The target is the urease accessory protein UreD from Actinomycetes, possibly one domain of it.
Target sequence: MSGSDRAWAVPPPSWPVEPTGELHLAVGSRGNRSVATRQHHRGALRVIRPMYLDDSSQVTYVMVNPGGGYLGGDTYFTDVVVDDGARLLLTTQAATKVYRTPGNRARQRTEAVLGEGAVLEIIPDQLIAYRGAAYEQTTHVTMAPSAILISLDVVTPGWAPDGSAFGYDSVRLRTRVDIAGSPVLLDNLRLEPADGDMRALGLLEGHSHVGSLTVIGQRTDDGIIERVRALLANVGAGVRAAVTRIEGPGMLVRVLGHDTGTITALLLGVDALVRREWLGASPLVLRKY
Starting binder sequence: MKKKIEEVKLSKDVKALIIKEGNIVTLIIKDKDGNELMYVVYNRKTGDYYSENKLDQDDLEDASDFVSAPEEEFEEAMEEFIKKMKKVFEQ

The predicted pose of the binder on its target:
């Protein structure tokens, strides 16, 4: 029997075309560390070998798009299972670049299932939408009550040959989290420059970059919210940040600013606080290219 | 078209089977009872990769680097991987 028959038993997502790239990753506990128990990648999405960034049990995978960016009609699917007690960090090798999409938008979908005591951190590099790009990103996490999710997103003003900001057509980021079958978060970020002034009140408020950190965990209480709020109160000029407790055990941090580095550092500061208090883990040190 | 099978003893109780057929390379590590401890298949033409791993993480190696090596470097890559796996099984 060919091993390739076993490898292709996992059905692709229900999209109108075959995915441009897909990644399936199951992570479980083995001894004192988390490891991939099943890994499958096909097409223009894969991970490189696992890393351990500190002495914790958490395994890190770096996602790579061999095509170097997303094109119109591209679809990328990631399926992640984090077993009971296992800990996973997903990050990227470089910014997600979305090029002009004259026909269909580019799409990315992540589905994750977290067992009891599981930890998932999704900390990619920034999103750069080029002039004329339309992009949709959907993240759906189904988790056990004792699991922990930390998810980071940074959206830049994009890129255009003339240096202008907001030359893209559409950037849509949707995050849904269900705990034990009940929805606890639905976050939709929709940035569509043709619909109105991107710098207006209630949108980017004079800023060019937006960052978000979603933290879901049963240990969320007023204490950690106040400590996060205190951390955010010390931001400098040109940065605006806030934390909101969601309906359910979690929080959403939103940061507006003018550069990726400042926003990312602030959001990773919140991640470090959560890692220390909930996970007994050191701050992440991500060496980005 | 012709299947090439190589068997390598990793320890007294553990062996590796390396199966090459066209562009498909399959690696299977089994104990003496026939239980699969690791299963890897790689398509050298497309880059598609699948693995199932029951080994302890401290012993885990990413076989994709080994199975994806160019043909002229494959034997050296295989020897390197085998050395690491023998260390895993303390042979």
């Amino acid at each position: 029997m060919s091993g390739s028959d076993r490898a292709w038993a996992v059905p692709p997502p229900s999209w109108p075309v075959e995915p441009t790239g897909e990644l399936h990753l199951a992570v479980g506990s083995r001894g004192n560390r988390s490891v991939a128990t099943r890994q499958h990648h096909r097409g223009a999405l894969r991970v490189i070998r696992p890393m351990y960034l500190d002495d914790s049990s958490q395994v890190t995978y770096v996602m790579v798009n061999p095509g170097g960016g997303y094109l119109g009609g591209d679809t990328y699917f990631t399926d992640v299972v984090v077993d009971d007690g296992a800990r996973l960090l997903l990050t990227t090798q470089a910014a997600t670049k979305v090029y002009r999409t004259p026909g269909n938008r580019a799409r990315q979908r992540t589905e994750a299932v977290l067992g009891e005591g599981a930890v998932l951190e999704i900390i990619p590099d920034q999103l750069i939408a080029y002039r004329g790009a339309a992009y949709e990103q959907t993240t759906h996490v189904t988790m056990a009550p004792s699991a922990i999710l930390i998810s980071l997103d940074v959206v830049t003003p994009g890129w255009a040959p003339d240096g202008s900001a907001f030359g893209y057509d559409s950037v849509r980021l949707r995050t849904r989290v269900d705990i034990a079958g009940s929805p606890v978060l639905l976050d939709n970020l929709r940035l569509e420059p043709a619909d109105g002034d991107m710098r207006a009140l209630g949108l980017l408020e004079g800023h060019s970059h937006v960052g978000s950190l979603t933290v879901i965990g049963q240990r969320t209480d007023d204490g950690i919210i106040e400590r996060v709020r205190a951390l955010l109160a010390n931001v400098g000029a040109g940065v605006r940040a806030a934390v909101t407790r969601i309906e359910g055990p979690g929080m959403l941090v939103r940061v507006l600013g003018h550069d990726t580095g400042t926003i990312t550092a602030l959001l990773l500061g919140v991640d470090a606080l959560v890692r220390r208090e909930w996970l007994g883990a050191s701050p992440l040190v991500l060496r980005k290219y | 078209m012709k299947k090439k099978i190589e068997e390598v003893k990793l320890s007294k109780d553990v062996k590796a089977l390396i199966i090459k057929e066209g562009n498909i390379v399959t690696l299977i590590i089994k104990d003496k009872d026939g239980n699969e401890l690791m299963y890897v298949v790689y398509n050298r033409k497309t880059g598609d990769y699948y693995s199932e791993n029951k080994l302890d993480q401290d012993d885990l190696e990413d076989a994709s680097d080994f199975v994806s090596a160019p043909e002229e470097e494959f034997e050296e890559a295989m020897e390197e991987f085998i050395k690491k796996m023998k260390k895993v099984f303390e042979q």
Every structure here is a prediction, and every verdict on binding rests on interface scores computed from such structures, not on a measurement.

Thr46 sits in a loop of the binder, just before strand 5, and has no lasting contact with the target. Can you tell me whether predicted binding gets better or worse when Thr46 is changed to Glu? Most likely neither, so the working design stays as it is. Glu46 finds no steady partner either. Nearby, the binder's Glu52 now rests against the target's Arg38, while the backbone hydrogen bond from Gly47 to the target's His41 and the contact between Asp48 and the target's Trp8 are lost. The new acid probably matters little because it reaches nothing on the target.

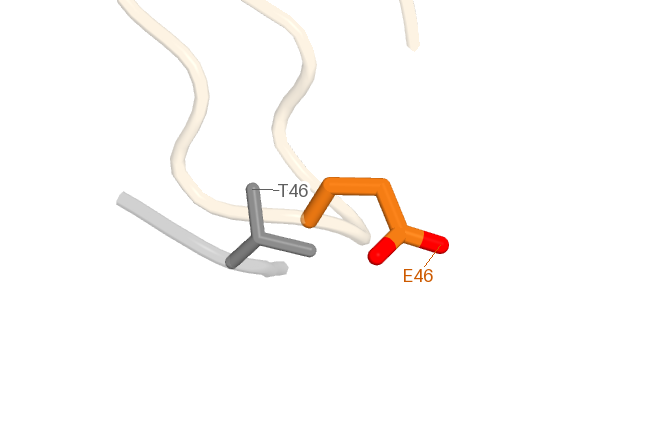
Close-up of Thr46 to Glu, with the old side chain in gray and the new one in orange; any target residue would be blue, but none is close enough to be drawn. Throughout, dashed lines are the polar contacts of just the one model drawn; some don't hold up in repeat predictions, and the text doesn't count them.

Asp48 lies in strand 5, where it touches the target's Trp8 and Arg42 and its side chain hydrogen-bonds to the backbone of the target's Gly43. How is the predicted favourability of binding affected by the edit Asp48 to Arg? It goes down, and by a large margin, so the edit is dropped. The model no longer settles on a docking arrangement it can trust, so there are no new contacts to read. A likely reason is charge: the edit puts a positive side chain where a negative one faced the target's Arg42.

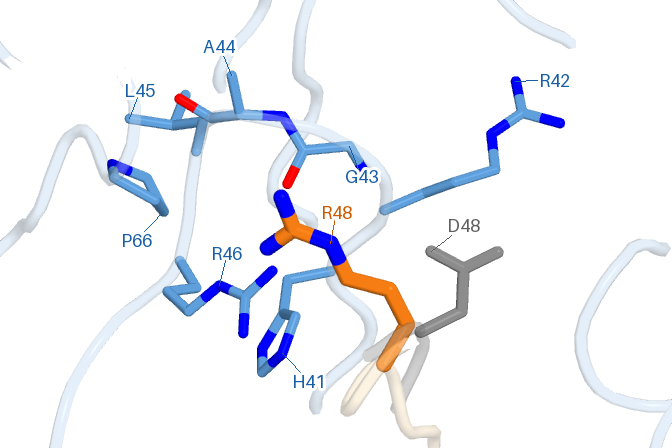
Close-up of Asp48 to Arg, laid onto the earlier design's pose, with the target's His41, Arg42, Gly43, Ala44, Leu45, Arg46 and Pro66 drawn.

Asp62 is on helix 1 and only grazes the target's Arg49. Would you classify the edit Asp62 to Tyr as affinity-enhancing, affinity-reducing or neutral? Affinity-enhancing, by prediction, and the edit is carried forward into the working design. Yet Tyr62 makes no steady contact with the target. The one gain recorded is elsewhere, a hydrogen bond from the backbone of the binder's Thr46 to the target's Arg46. These contacts don't really explain the improvement. Asp62 was at least giving up little when it was replaced.

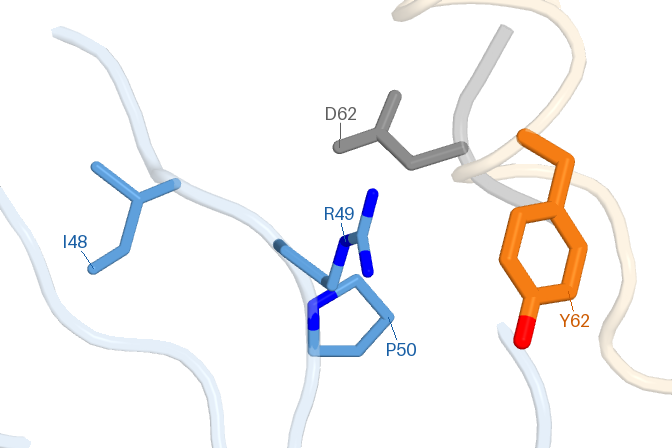
Close-up of Asp62 to Tyr, with the target's Ile48, Arg49 and Pro50 drawn.

Asp48 in strand 5 still touches the target's Trp8 and Arg42 and bonds through its side chain to the backbone of Gly43. True or false: a mutant with Asp48 to Ser is predicted to outperform the working design? False, it is expected to fall far short, and Asp48 is kept. Once more no dependable docked arrangement emerges. Serine is polar and brings no positive charge, so repulsion cannot be the whole story at this position. The loss of aspartate's negative charge beside Arg42 is the likelier common thread, since both replacements lack it.

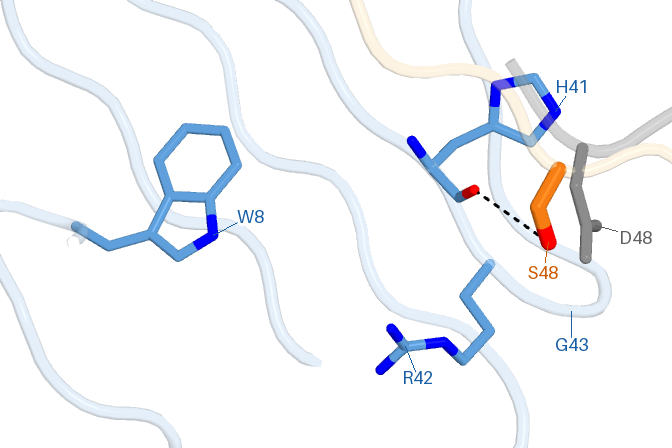
Close-up of Asp48 to Ser, with the target's Trp8, His41, Arg42 and Gly43 drawn.

Next door in strand 5, Tyr49 lies against the target's Gln39 and His41 and pairs backbone to backbone with His41. Can you tell me whether the edit Tyr49 to Pro makes predicted binding better or worse? Much worse, most likely, and the working design is unchanged. The mutant has no docked pose that the model trusts. Proline is a poor fit for a β-strand and limits backbone hydrogen bonding, so it probably disturbs the pairing with the target's strand, besides removing the aromatic ring.

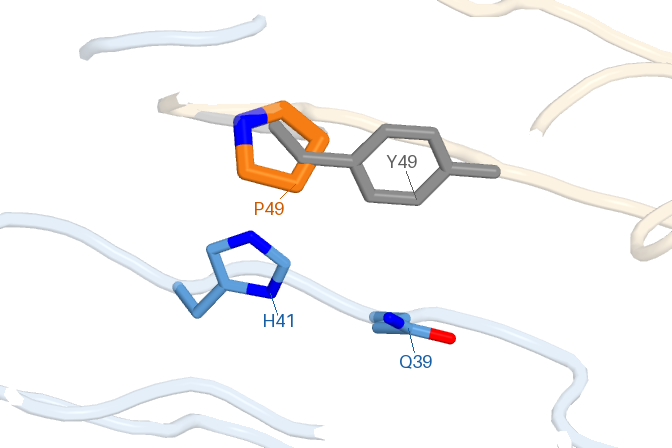
Close-up of Tyr49 to Pro, laid onto the earlier design's pose, with the target's Gln39 and His41 drawn.

Glu36, in a loop ahead of strand 4, forms a salt bridge with the target's Arg6. What happens to the predicted favourability of binding with the edit Glu36 to Arg? It goes down, and the edit is not kept. Arg36 has no steady partner, and the binder shifts on the target. Tyr39 loses both its side-chain hydrogen bond to the backbone of the target's Gly3 and its contact with Arg6, and Asp48 comes away from Trp8. In return, the backbone of Tyr49 bonds to the target's His40. The likely cause is that two positive charges now face each other where opposite charges used to pair.

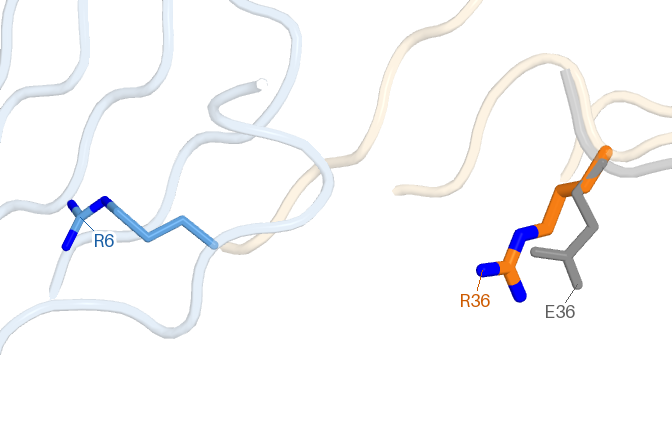
Close-up of Glu36 to Arg, with the target's Arg6 drawn.

Leu60, on helix 1, brushes the target's Ala36 and Gln39 without holding either firmly. Is the edit Leu60 to Ile affinity-enhancing, affinity-reducing or neutral? Neutral, by prediction, so the working design stands. Ile60 has no steady contact. Elsewhere the binder's Val41 reaches the target's Met1, and Tyr50 reaches Gly3 and Arg6, while Tyr39 loses its hydrogen bond to the backbone of Gly3 and Asp48 its contact with Trp8. Leucine and isoleucine are both greasy and equal in size, which probably explains why so little changes overall.

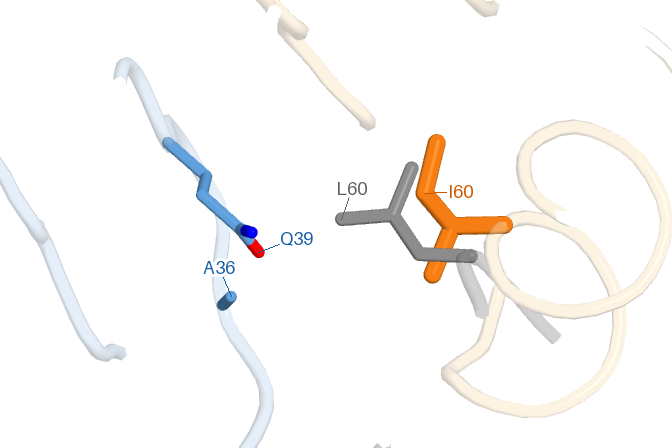
Close-up of Leu60 to Ile, with the target's Ala36 and Gln39 drawn.

Glu36 still holds its salt bridge with the target's Arg6. True or false: the mutant with Glu36 to Lys is predicted to outperform the working design? False, it is expected to do worse, and Glu36 stays. Lys36 has no steady partner, and the pose shifts much as it does with arginine: Tyr39 loses its bond to the backbone of Gly3 and its contact with Arg6, and Asp48 loses Trp8. The backbone of Tyr49 gains a bond to the target's His40, and Gln57 now touches Pro50. Like charges near Arg6 are again the plausible reason, this time with a different positive side chain.

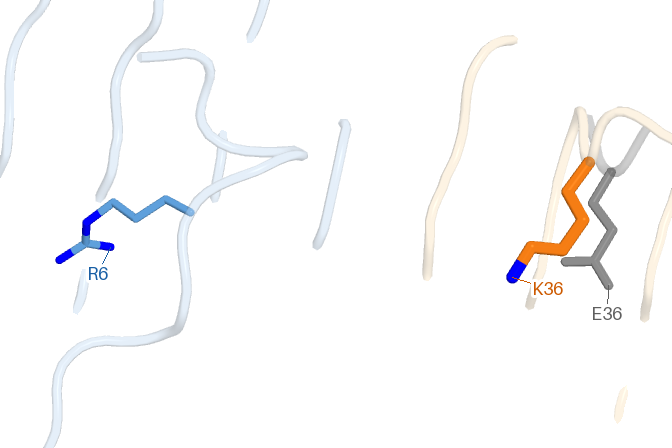
Close-up of Glu36 to Lys, with the target's Arg6 drawn.

Phe74 is on helix 2 and has no steady contact with the target. Can you tell me whether the edit Phe74 to Tyr makes predicted binding better or worse? Better, most likely, and the edit joins the working design. Tyr74 has no steady contact either, and no other contact is seen to change. The edit adds only a hydroxyl group to the ring, so any benefit must be indirect, and the contacts do not show what it is.

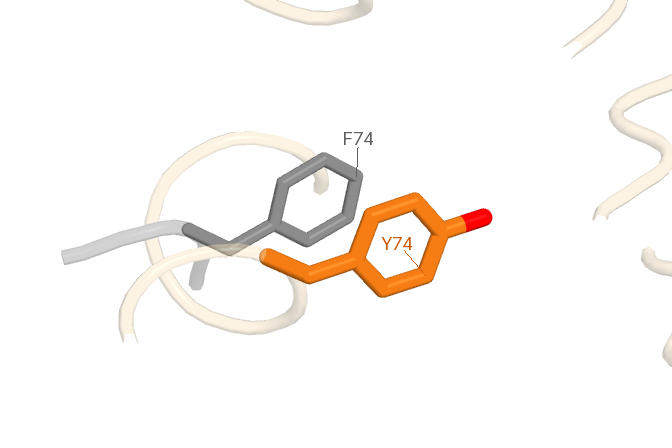
Close-up of Phe74 to Tyr, with no target residue close enough to be drawn.

Ser51, in strand 5, pairs backbone to backbone with the target's Gln39. How does the edit Ser51 to Glu affect the predicted favourability of binding? It goes down sharply, and serine is retained. Glu51 keeps the backbone pairing and also lies against Gln39. Glu52 gains a salt bridge with the target's Arg6, and Asn53 gains a backbone bond to Arg30 and a side-chain bond to the backbone of Ala36. Lost are Val41's contact with Trp8, the backbone bond from Thr46 to Arg46, and the side-chain bond from Gln57 to the backbone of Ala36. This tally doesn't account for so large a drop; perhaps a bulky, charged side chain is simply costly where a small one sat.

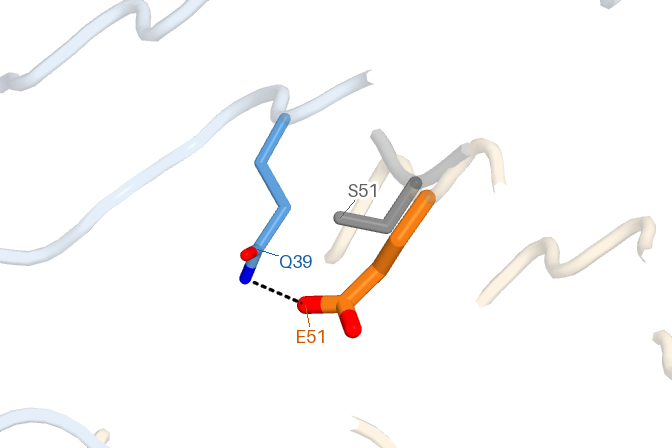
Close-up of Ser51 to Glu, with the target's Gln39 drawn.

Glu61, on helix 1, rests against the target's Arg49 and Pro50. Would you call the edit Glu61 to Asn affinity-enhancing, affinity-reducing or neutral? Affinity-enhancing, by prediction, and it is carried forward. Asn61 still touches Arg49 and Pro50, and its side chain adds a hydrogen bond to the backbone of Pro50. Some contacts disappear elsewhere: Val41 with Trp8, the backbone of Gly47 with His41, and the side chain of Gln57 with Tyr61. The shorter, uncharged amide probably suits this spot through that added bond, which seems to outweigh the losses.

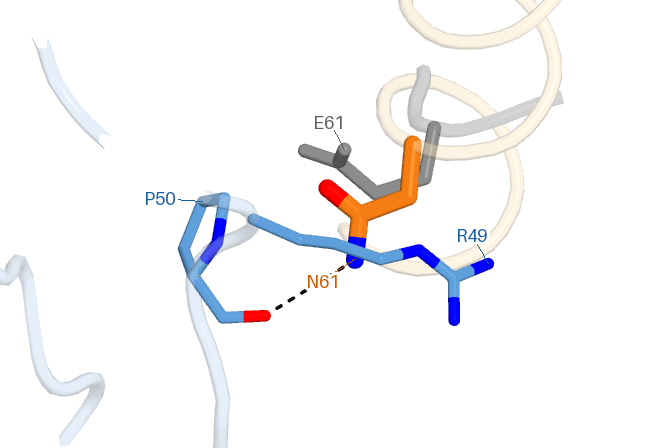
Close-up of Glu61 to Asn, with the target's Arg49 and Pro50 drawn.

Asp59 is also on helix 1 but has no steady contact with the target. True or false: the mutant with Asp59 to Gln is predicted to outperform the working design? False, the two are expected to tie, and Asp59 remains. Gln59 makes no steady contact, and the only gain is the binder's Tyr50 touching the target's Arg6. Removing a negative charge here probably costs little because that charge was not paired with the target.

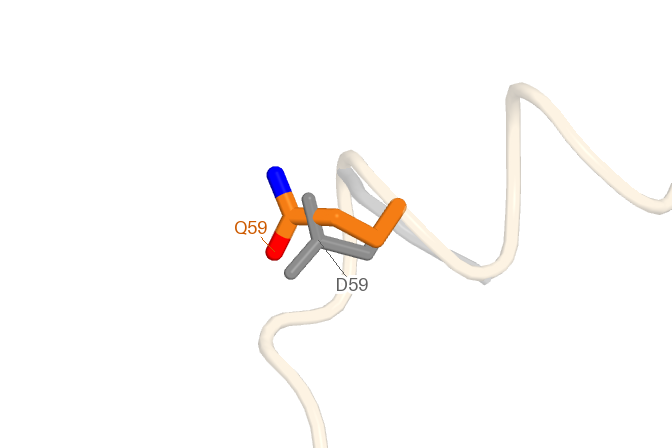
Close-up of Asp59 to Gln, with no target residue close enough to be drawn.

Tyr49 in strand 5 is still set against the target's Gln39 and His41, with its backbone paired to His41. Can you tell me whether binding is predicted to improve or weaken with the edit Tyr49 to Trp? It weakens, most likely, so tyrosine stays. Trp49 keeps all of those contacts, and the backbone of Gly47 even gains a bond to His41. The contact list therefore doesn't show the cost. Tryptophan is bulkier and lacks tyrosine's hydroxyl, and either difference might make the fit less favourable.

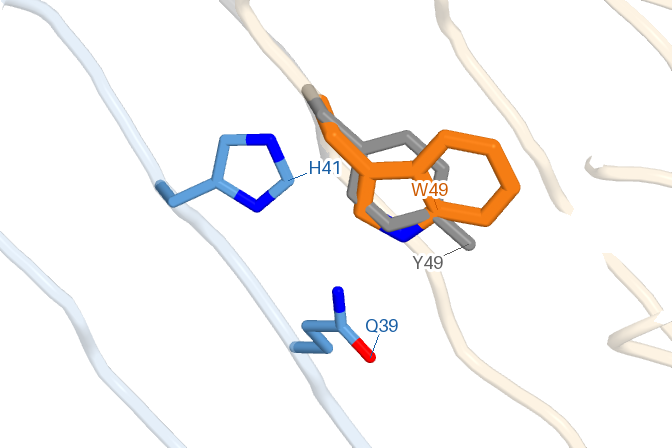
Close-up of Tyr49 to Trp, with the target's Gln39 and His41 drawn.

Asn23 is in a loop before strand 3 and has no steady contact with the target. How is the predicted favourability of binding affected by the edit Asn23 to Asp? It is essentially unaffected, and the working design is left alone. Asp23 makes no steady contact, and nothing else changes. The added negative charge probably has no close partner to attract or repel.

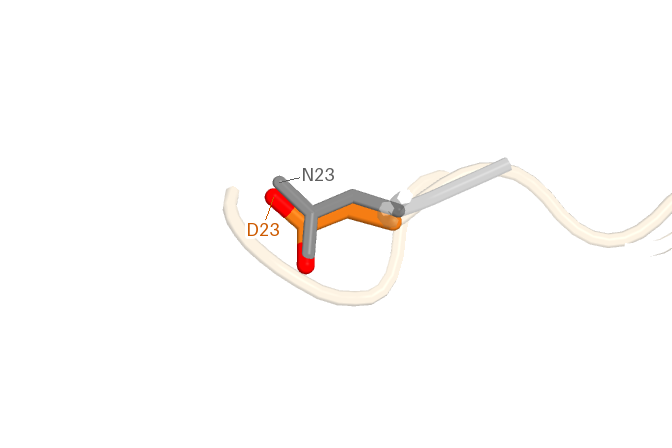
Close-up of Asn23 to Asp, with no target residue close enough to be drawn.

Lys20, in strand 2, likewise has no steady contact with the target. Is the edit Lys20 to Arg affinity-enhancing, affinity-reducing or neutral? Neutral, by prediction, and lysine is kept. Arg20 touches nothing steadily, and the other contacts hold. One positive side chain replaces another away from the target, so little change is to be expected.

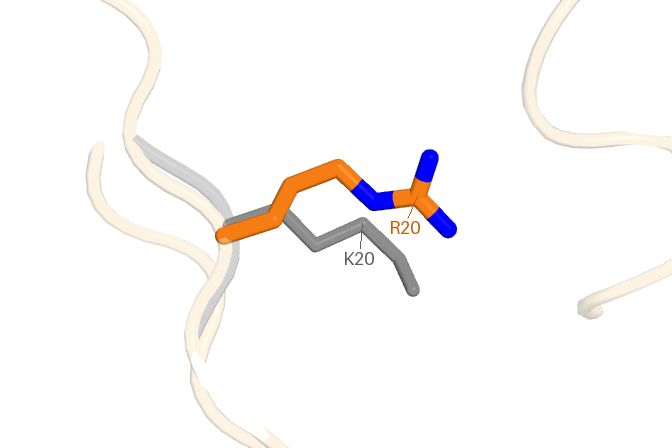
Close-up of Lys20 to Arg, with no target residue close enough to be drawn.

Tyr49 remains against Gln39 and His41 of the target, its backbone paired with His41. True or false: the mutant with Tyr49 to His is predicted to outperform the working design? False, it is expected to do worse, and the edit is dropped. His49 keeps the same contacts. The backbone of Gly47 gains a bond to His41 and the side chain of Gln57 one to Tyr61, while Tyr50 loses its contact with Arg38. Histidine has a smaller ring and, like tryptophan, no hydroxyl, so tyrosine's particular size and polarity may be what suits this place.

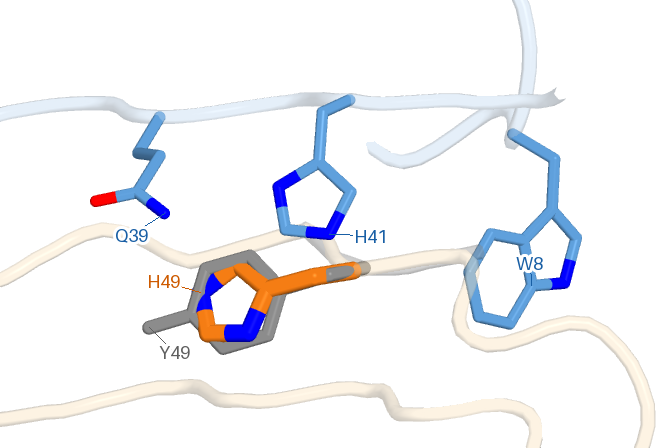
Close-up of Tyr49 to His, with the target's Trp8, Gln39 and His41 drawn.

So which design is best overall? It is the one carrying Asp62 to Tyr, Phe74 to Tyr and Glu61 to Asn, and it is predicted to bind far better than the starting design.
Final binder sequence: MKKKIEEVKLSKDVKALIIKEGNIVTLIIKDKDGNELMYVVYNRKTGDYYSENKLDQDDLNYASDFVSAPEEEYEEAMEEFIKKMKKVFEQ

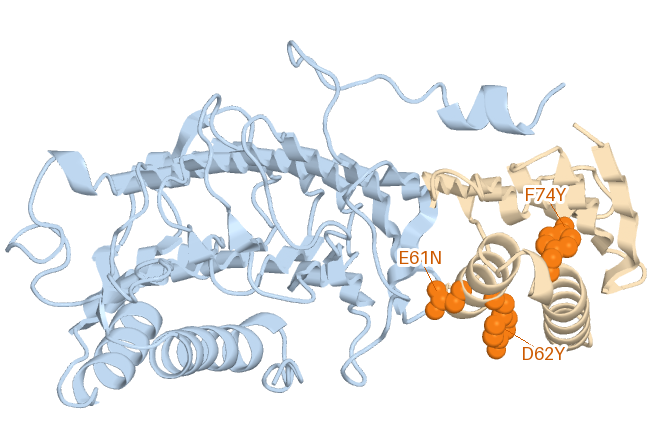
The whole final complex, with the target in pale blue, the binder in pale orange, and the side chains that differ from the start shown as orange spheres.

What, then, does this target want from a binder? The predictions favor a strand that pairs with the target's own edge, with negative charges placed to meet its many arginines. In strand 5, the backbones of Tyr49, Ser51 and Asn53 pair with the target's His41, Gln39 and Thr37. Position 49 favors tyrosine: tryptophan and histidine both cost something, and proline costs far more. Position 51 favors a small serine over glutamate, though the reason is unclear. Position 48 calls for aspartate, beside Arg42 and Gly43, since neither arginine nor serine can stand in for it. Position 36 needs a negative side chain to pair with Arg6, and both positive replacements do worse.

On helix 1, asparagine at 61 is favored over glutamate next to Arg49 and Pro50, so more negative charge is not always better. Asp58 and Asp65 form salt bridges with Arg33 and Arg49 and look worth keeping, although no edit tests them. Tyrosine at 62 and 74 is also favored, but without a contact to explain it, so those two gains are weaker guides to general rules. Positions 20, 23, 46, 59 and 60 tolerate the single edits tried there. The things to avoid are positive charge at 36 or 48, proline at 49, and a bulky, charged side chain at 51.